# Minibinder mutations against a bacterial DUF2004 protein

The target was a bacterial protein containing a DUF2004 domain. Its binding site lay mainly on β-strands and adjoining loops, where acidic residues mingled with aromatic ones. The starting binder, an 89-residue minibinder, met this surface chiefly through its first helix.

Target sequence: MKKMEHQYFGQLNLAITDDVEVIWEKEIQGIDTCLWLAKNVEPSTGILDLYAQFLENIDEKIKEARKELIAYLKDDSYYIDFHIEECELEDLPSDITEFVSKMTVTNVSLWIDSEKPHITMDFMIAPDESDEILCVKFGEDAKIIAIDWES

Starting binder: MKKRKKSNSREAIYRRAYLQFLKMRKELRAFVEENAPDLTEEEIDEILMETLRFFLAFVIGSGDGSLLSRKNRSFHLSLLKSYIRELLQ

Predicted starting complex, target first:
Amino acid sequence: MKKMEHQYFGQLNLAITDDVEVIWEKEIQGIDTCLWLAKNVEPSTGILDLYAQFLENIDEKIKEARKELIAYLKDDSYYIDFHIEECELEDLPSDITEFVSKMTVTNVSLWIDSEKPHITMDFMIAPDESDEILCVKFGEDAKIIAIDWES
Amino acid sequence: MKKRKKSNSREAIYRRAYLQFLKMRKELRAFVEENAPDLTEEEIDEILMETLRFFLAFVIGSGDGSLLSRKNRSFHLSLLKSYIRELLQ
């Protein structure tokens, strides 16, 4: 009840004190990856299995996310315009495909806060110079359901 | 004129706070080692986890995450070092 064992995540301590805490963390391919547990929520093996599969296929998930980011920026290019025009950052391409190829994945977060899967993948064009995130959100079946600009 | 959409979700605040903590983690670990050289690696990890919990609570308590700008990093380091000193008493 206060501890859980999982094949991929190992031993998880479920006795958290805050509304939500990181209960597992790992750097995967230079990406900060973490598992978040909300207070009074019990993880299911099914959600943990889905999250493990997501992480085992992370290269493919990143490729899917970049494809959706290209579509997002074709529809609304303001994230690009902001960094070029207002932040005056050097060496940023105005070409959308090239811009997305230069974005860094800085975090992947796996959320255990409901019965439904909830994964966030944070993309940043200049993590050392800008706090602006395009967050790709994965929902049920680990499918992309939204892209939101967060800061 | 287009406007960026800014998320005020607690999730976004938590992720940003965690990322900021990671950028400070090496310096905070060195601070623990300097001030408590007899601690084991496991004891140091526990202190850093408690420090992260404090930081998350601090950021959430401040509201919309406006304190998470990297320009506040020096302030955050001082705050967290002060908290670590209290943990080491």

All structures and binding effects described here were predicted computationally, and none is an experimental finding. Each step mutated the template, meaning the best binder so far, and was compared with it.

## Step 1: R25K, M49R and A57K

Binder Arg25, in helix 1, formed a salt bridge with target Glu25, while Met49 and Ala57 in helix 2 had no lasting contacts. The predicted effect of the three mutations was an increase in binding, and the variant became the template.

Lys25 kept the bridge, Arg49 found no steady partner, and Lys57 paired with target Asp18. Added positive charge plausibly suited the acidic surface, although no mutation was tested alone.

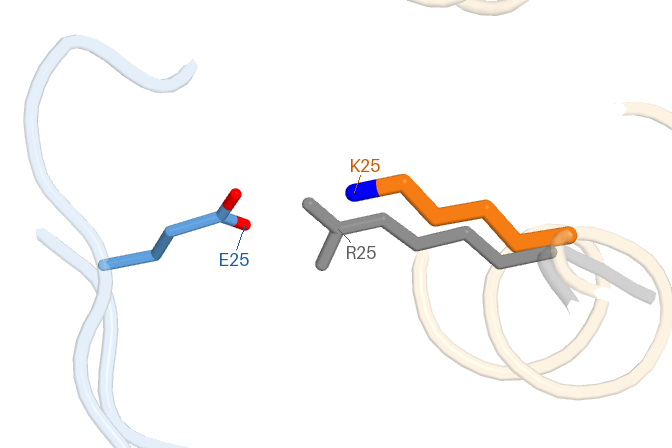
R25K beside target Glu25, with the old side chain gray, the new one orange and target residues blue. Each close-up shows one of several predicted models, with close polar atoms joined by dashes; the discussion ignores those that don't recur across predictions.

## Step 2: Q20E

Binder Gln20, in helix 1, had no steady hold on the target. Set against the template, Q20E was indistinguishable in predicted binding and was not kept. Glutamate found no partner either, which may explain why its charge mattered little.

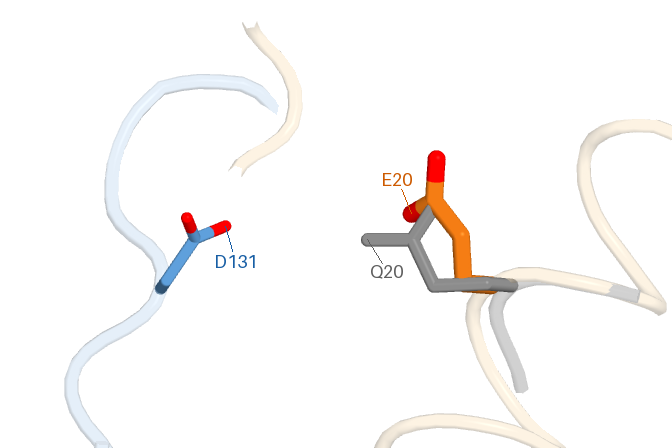
Q20E with target Asp131.

## Step 3: R70Y

Arg70, in a binder loop, lay against target Glu129 and hydrogen-bonded to the backbone of Asp128. Carrying R70Y, the binder was predicted to bind like the template, which stayed in place.

Tyrosine rested on both residues and made hydrogen bonds involving the backbone at target Glu129 and Asp131. These may have offset losses elsewhere, including the bridge from binder Arg10 to target Asp19.

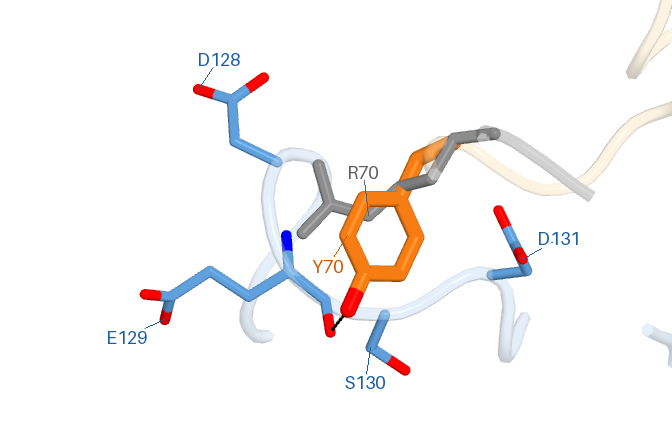
R70Y with the target loop from Asp128 to Asp131.

## Step 4: R70N

The same arginine, with its contacts to target Asp128 and Glu129, was changed to asparagine. The modelled complex seemed just as tightly bound, and Arg70 stayed. Asparagine hydrogen-bonded to target Asp131 instead, suggesting that this loop accepted several kinds of polar partner.

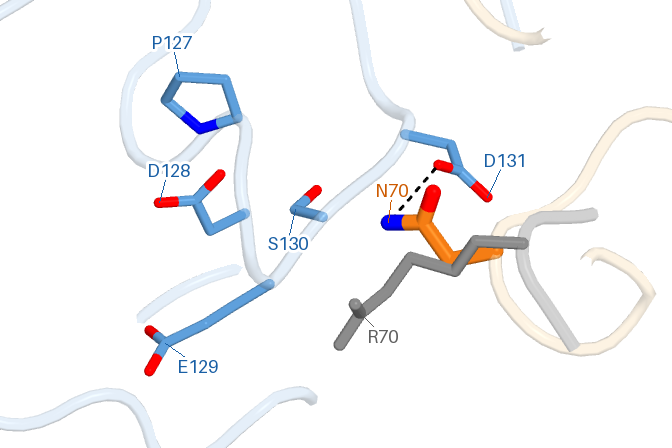
R70N with target Pro127 through Asp131.

## Step 5: R15A

Binder Arg15, in helix 1, lay across target Ser109, Trp111 and Thr120 and formed salt bridges with Asp122 and Glu150. Predicted binding decreased with R15A, and the mutation was dropped.

Alanine only grazed target Trp36 and Trp111. A methyl group could neither cover the strand surface nor pair with the acids, which probably explained the loss.

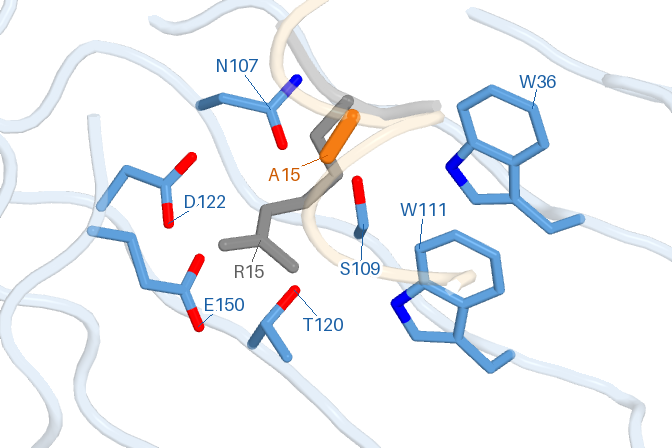
R15A among target residues including Ser109, Trp111, Asp122 and Glu150.

## Step 6: Q20H

Binder Gln20, still without a steady partner, was replaced by histidine. Predicted binding could not be told apart from that of the template, which was retained. Histidine merely brushed target Asp131, apparently too lightly to matter.

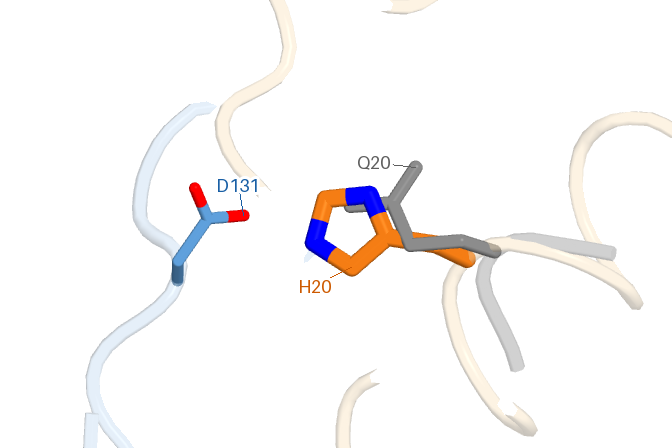
Q20H with target Asp131.

## Step 7: K3F, R10K and Y14W

Lys3, in the binder's N-terminal loop, had no lasting contact. In helix 1, Arg10 paired with target Asp19, and Tyr14 sat on target Val20 and Trp36. With all three mutations, the binder was expected to bind as the template did, so none was kept.

Phe3 stayed free and Lys10 lost the bridge, while Trp14 held the old contacts and reached target Trp111. A gain and a loss may have cancelled, or both may have been minor.

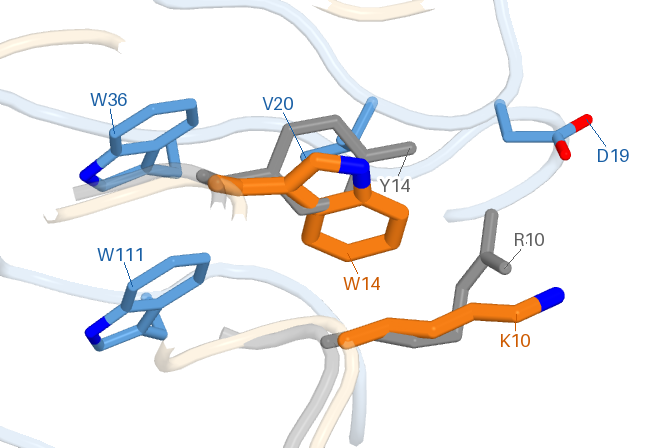
Y14W and R10K with target Asp19, Val20, Trp36 and Trp111.

## Step 8: K3W

The unengaged binder Lys3 was changed to tryptophan. The complex seemed equally tight in the prediction, and the template stood.

The indole settled against target Tyr78, Phe82 and Trp149, while binder Leu19 lost contact with target Asp32 and Asn107. Ordering a flexible terminus may also have cost what the aromatic packing gained.

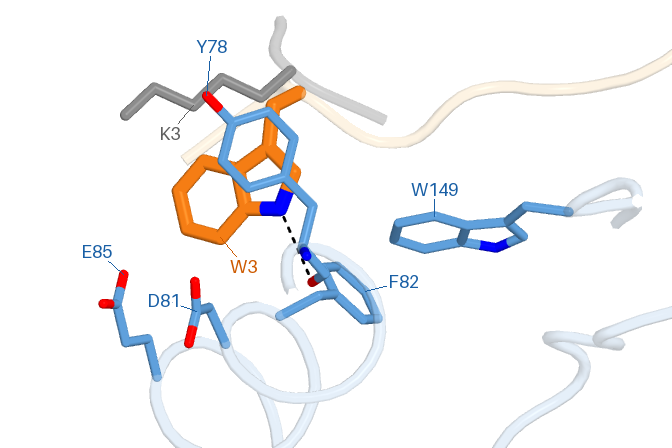
K3W near target Tyr78, Phe82 and Trp149.

## Step 9: Y14F, L19V and R53F

Binder Tyr14 rested on target Val20 and Trp36, and binder Leu19 on target Asp32 and Asn107. Arg53, in helix 2, formed a salt bridge with target Glu21. The computed binding showed essentially no change, and the mutations were set aside.

Phe14 preserved the packing, Val19 kept only Asn107, and Phe53 touched Glu21 without a charge pair. Binder Arg49 took over that bridge, possibly compensating.

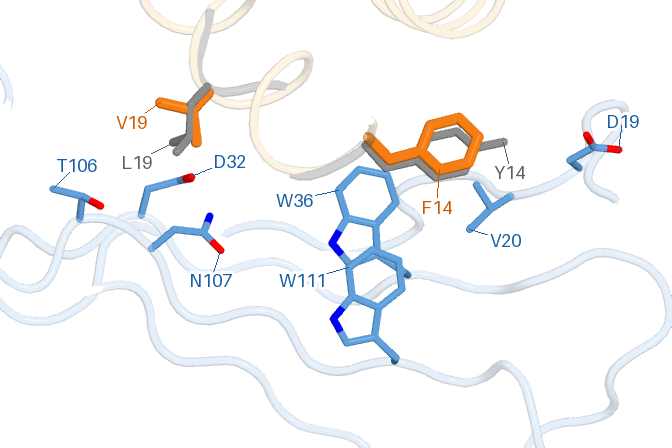
Y14F and L19V near target Val20, Asp32, Trp36 and Asn107.

## Step 10: Y18R

Binder Tyr18, in helix 1, lay on target Val22, Asp32, Cys34 and Trp36 and hydrogen-bonded to Glu25. Compared with the template, Y18R was far superior in predicted binding, and it became the new template.

Arginine kept the packing on Cys34 and Trp36 and formed salt bridges with Glu25 and Asp32. Its long chain and charged tip likely suited a nonpolar patch edged by acids.

Nearby, binder Lys25 lost its bridge and Leu19 shifted onto target Met124. Binder Gln20 and Lys23 gained hydrogen bonds to target Asp131 and the Pro127 backbone, respectively.

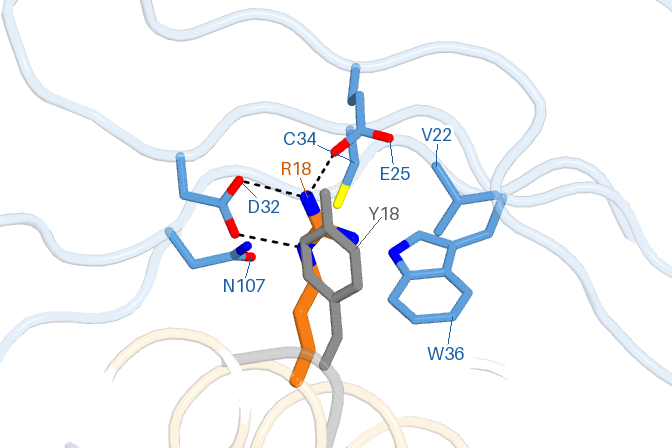
Y18R with target residues including Glu25, Asp32, Cys34 and Trp36.

## Step 11: K2A, R4K and S7K

In the binder's N-terminal loop, Lys2 skimmed target Tyr78, while Arg4 touched target Tyr78 and Trp149 and paired with Glu132. Binder Ser7 lay against target Glu150 and shared a backbone hydrogen bond with Trp149. The triple mutant was predicted to bind like the template and was not adopted.

Ala2 and Lys7 had no steady partners, and Lys4 moved to target Asp76. Binder Lys5 took over Glu132 and Trp149, suggesting interchangeable contacts along this loop.

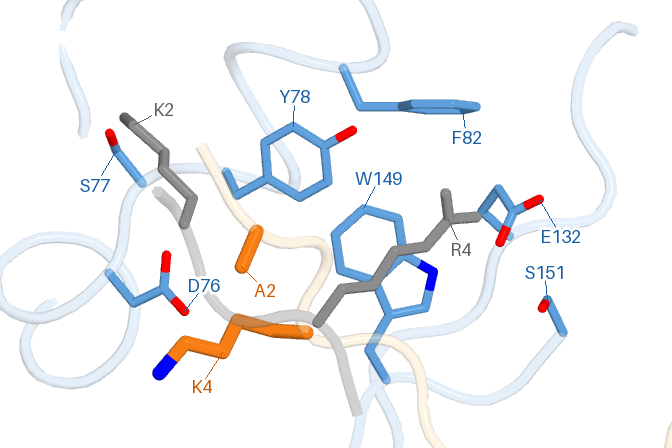
R4K and K2A near target Asp76, Tyr78, Glu132 and Trp149.

## Step 12: K6R

Lys6, in the same binder loop, made only glancing contact with target Trp149 and Ser151. With K6R, the modelled complex seemed no tighter or looser, so lysine stayed. Arginine paired with target Glu132, but an exposed bridge from a mobile loop was probably worth little.

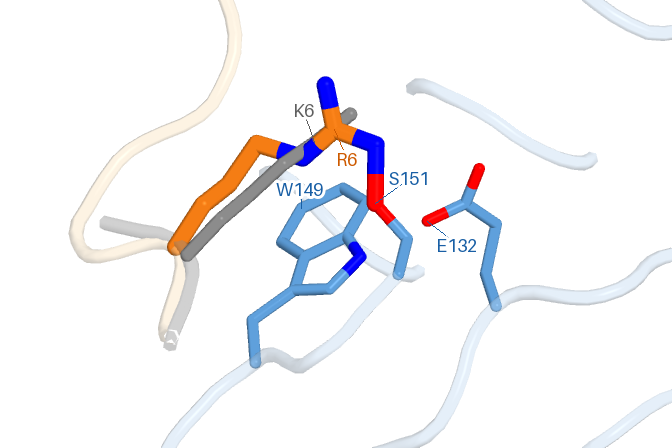
K6R with target Glu132, Trp149 and Ser151.

## Step 13: E11K

Binder Glu11, in helix 1, touched target Trp111 and hydrogen-bonded to His118, but sat near the like-charged Asp113. The predicted change in binding for E11K was negligible, and it was not carried forward.

Lysine kept the Trp111 contact and the hydrogen bond, and formed salt bridges with target Asp113 and Glu115. The contacts did not explain why this improved charge match brought no gain.

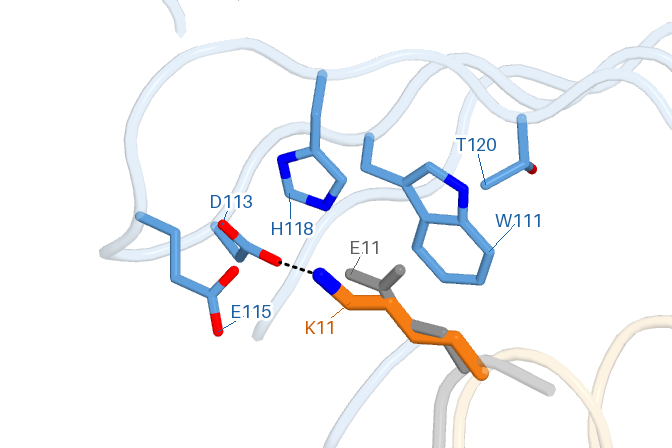
E11K with target Trp111, Asp113, Glu115 and His118.

## Step 14: R16M

Binder Arg16, in helix 1, leaned on target Ser151 and hydrogen-bonded to its backbone. The R16M variant matched the template in predicted binding and did not replace it. Methionine kept the packing, while binder Asn8 supplied a hydrogen bond to the same backbone, perhaps covering the loss.

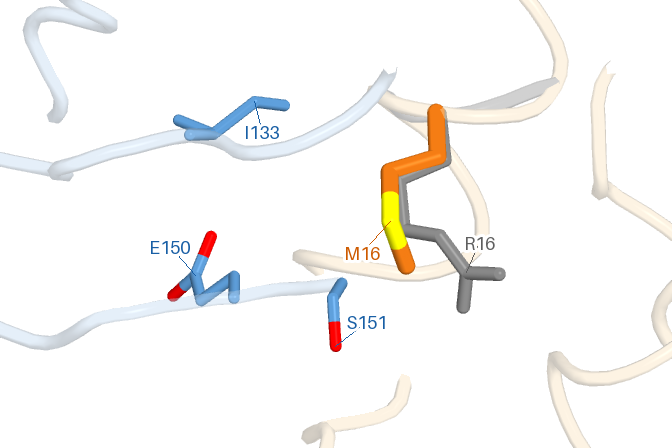
R16M with target Ile133, Glu150 and Ser151.

## Step 15: K3R

In this template, binder Lys3 lightly touched target Tyr78. Carrying K3R, the binder was expected to bind about equally well, and the template was unchanged. Arginine settled on Tyr78 while binder Arg4 lost both that contact and its bridge to target Glu132, apparently an even trade.

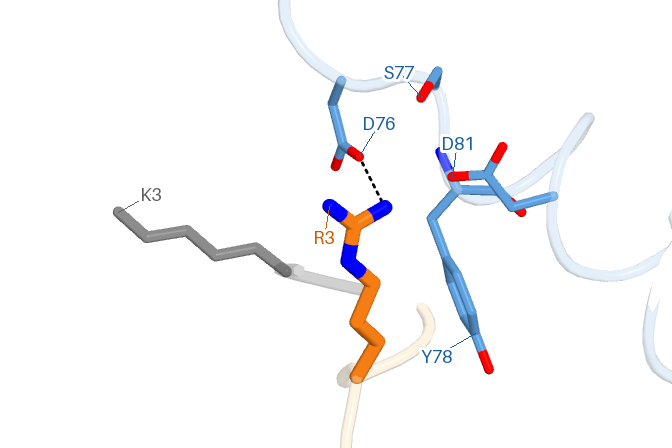
K3R near target Tyr78, with the old binder laid onto the new pose.

## Step 16: R15N

Binder Arg15 still covered target Ser109, Trp111 and Thr120 and paired with Asp122 and Glu150. With R15N, the modelled complex seemed far more loosely bound, and the mutation was discarded.

Asparagine hydrogen-bonded to target Trp36 and Ser109 and touched Trp111, but the salt bridges were gone. As with alanine, a short, neutral side chain apparently could not replace arginine's reach and charge.

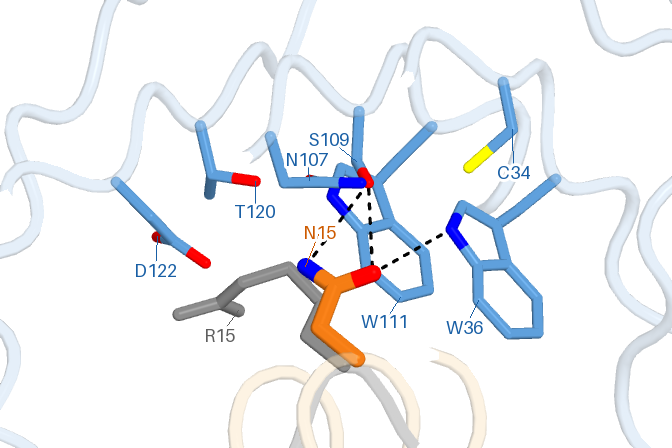
R15N among target residues including Trp36, Ser109, Trp111 and Asp122.

## Step 17: S7K

Binder Ser7, with its backbone hydrogen bond to target Trp149 and contact with Glu150, was changed to lysine on its own. Predicted binding was essentially unchanged, and serine stayed. Lysine held neither contact, so they probably contributed little, although a new hydrogen bond from binder Asn8 to target Ser151 may have compensated.

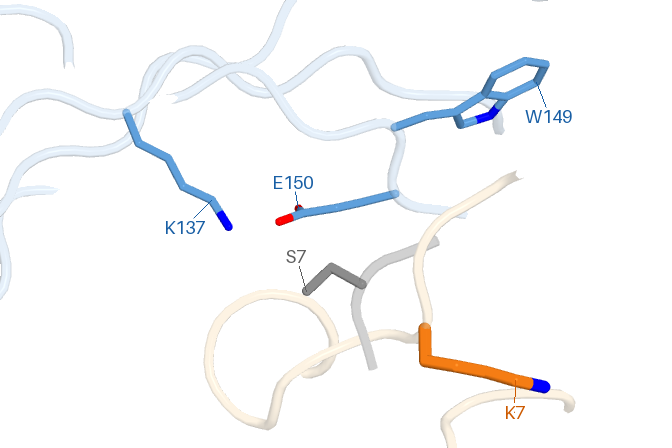
S7K with target Lys137, Trp149 and Glu150.

## The resulting design

The best design came from step 10 and carried Y18R, R25K, M49R and A57K. It was predicted to bind far better than the starting binder, with a confidently modelled interface.

Final binder: MKKRKKSNSREAIYRRARLQFLKMKKELRAFVEENAPDLTEEEIDEILRETLRFFLKFVIGSGDGSLLSRKNRSFHLSLLKSYIRELLQ

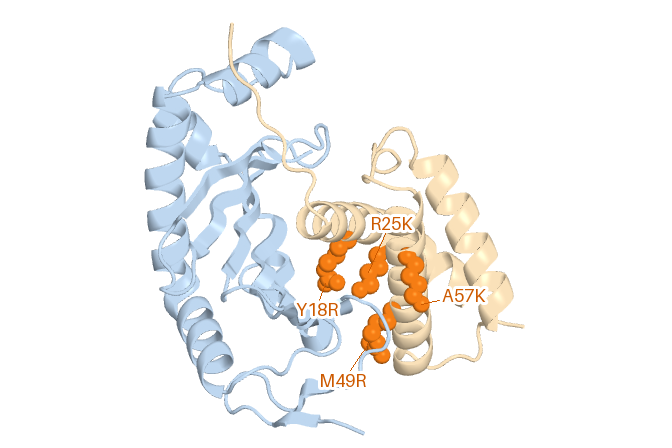
The final complex, with the target pale blue, the binder pale orange and side chains differing from the start as orange spheres.

## What the target wants from a binder

The predictions favored long, positively charged side chains at binder positions 15 and 18, where they could lie across the target's strands and reach its acids. Arg15 paired with target Asp122 and Glu150 beside Trp111, and Arg18 with target Glu25 and Asp32 beside Trp36. Short, neutral residues at position 15 were the clearest thing to avoid.

Binder position 14 accepted each aromatic ring tried against target Val20 and Trp36. Basic residues in helix 2 complemented target Asp18 and Glu21, although the benefit of Lys57 was never isolated.

The binder's N-terminal loop and positions 11, 16, 20 and 70 tolerated the substitutions tried without a predicted gain. An extra salt bridge or aromatic contact was therefore not enough by itself, and the predictions favored charge pairing combined with packing on the strands.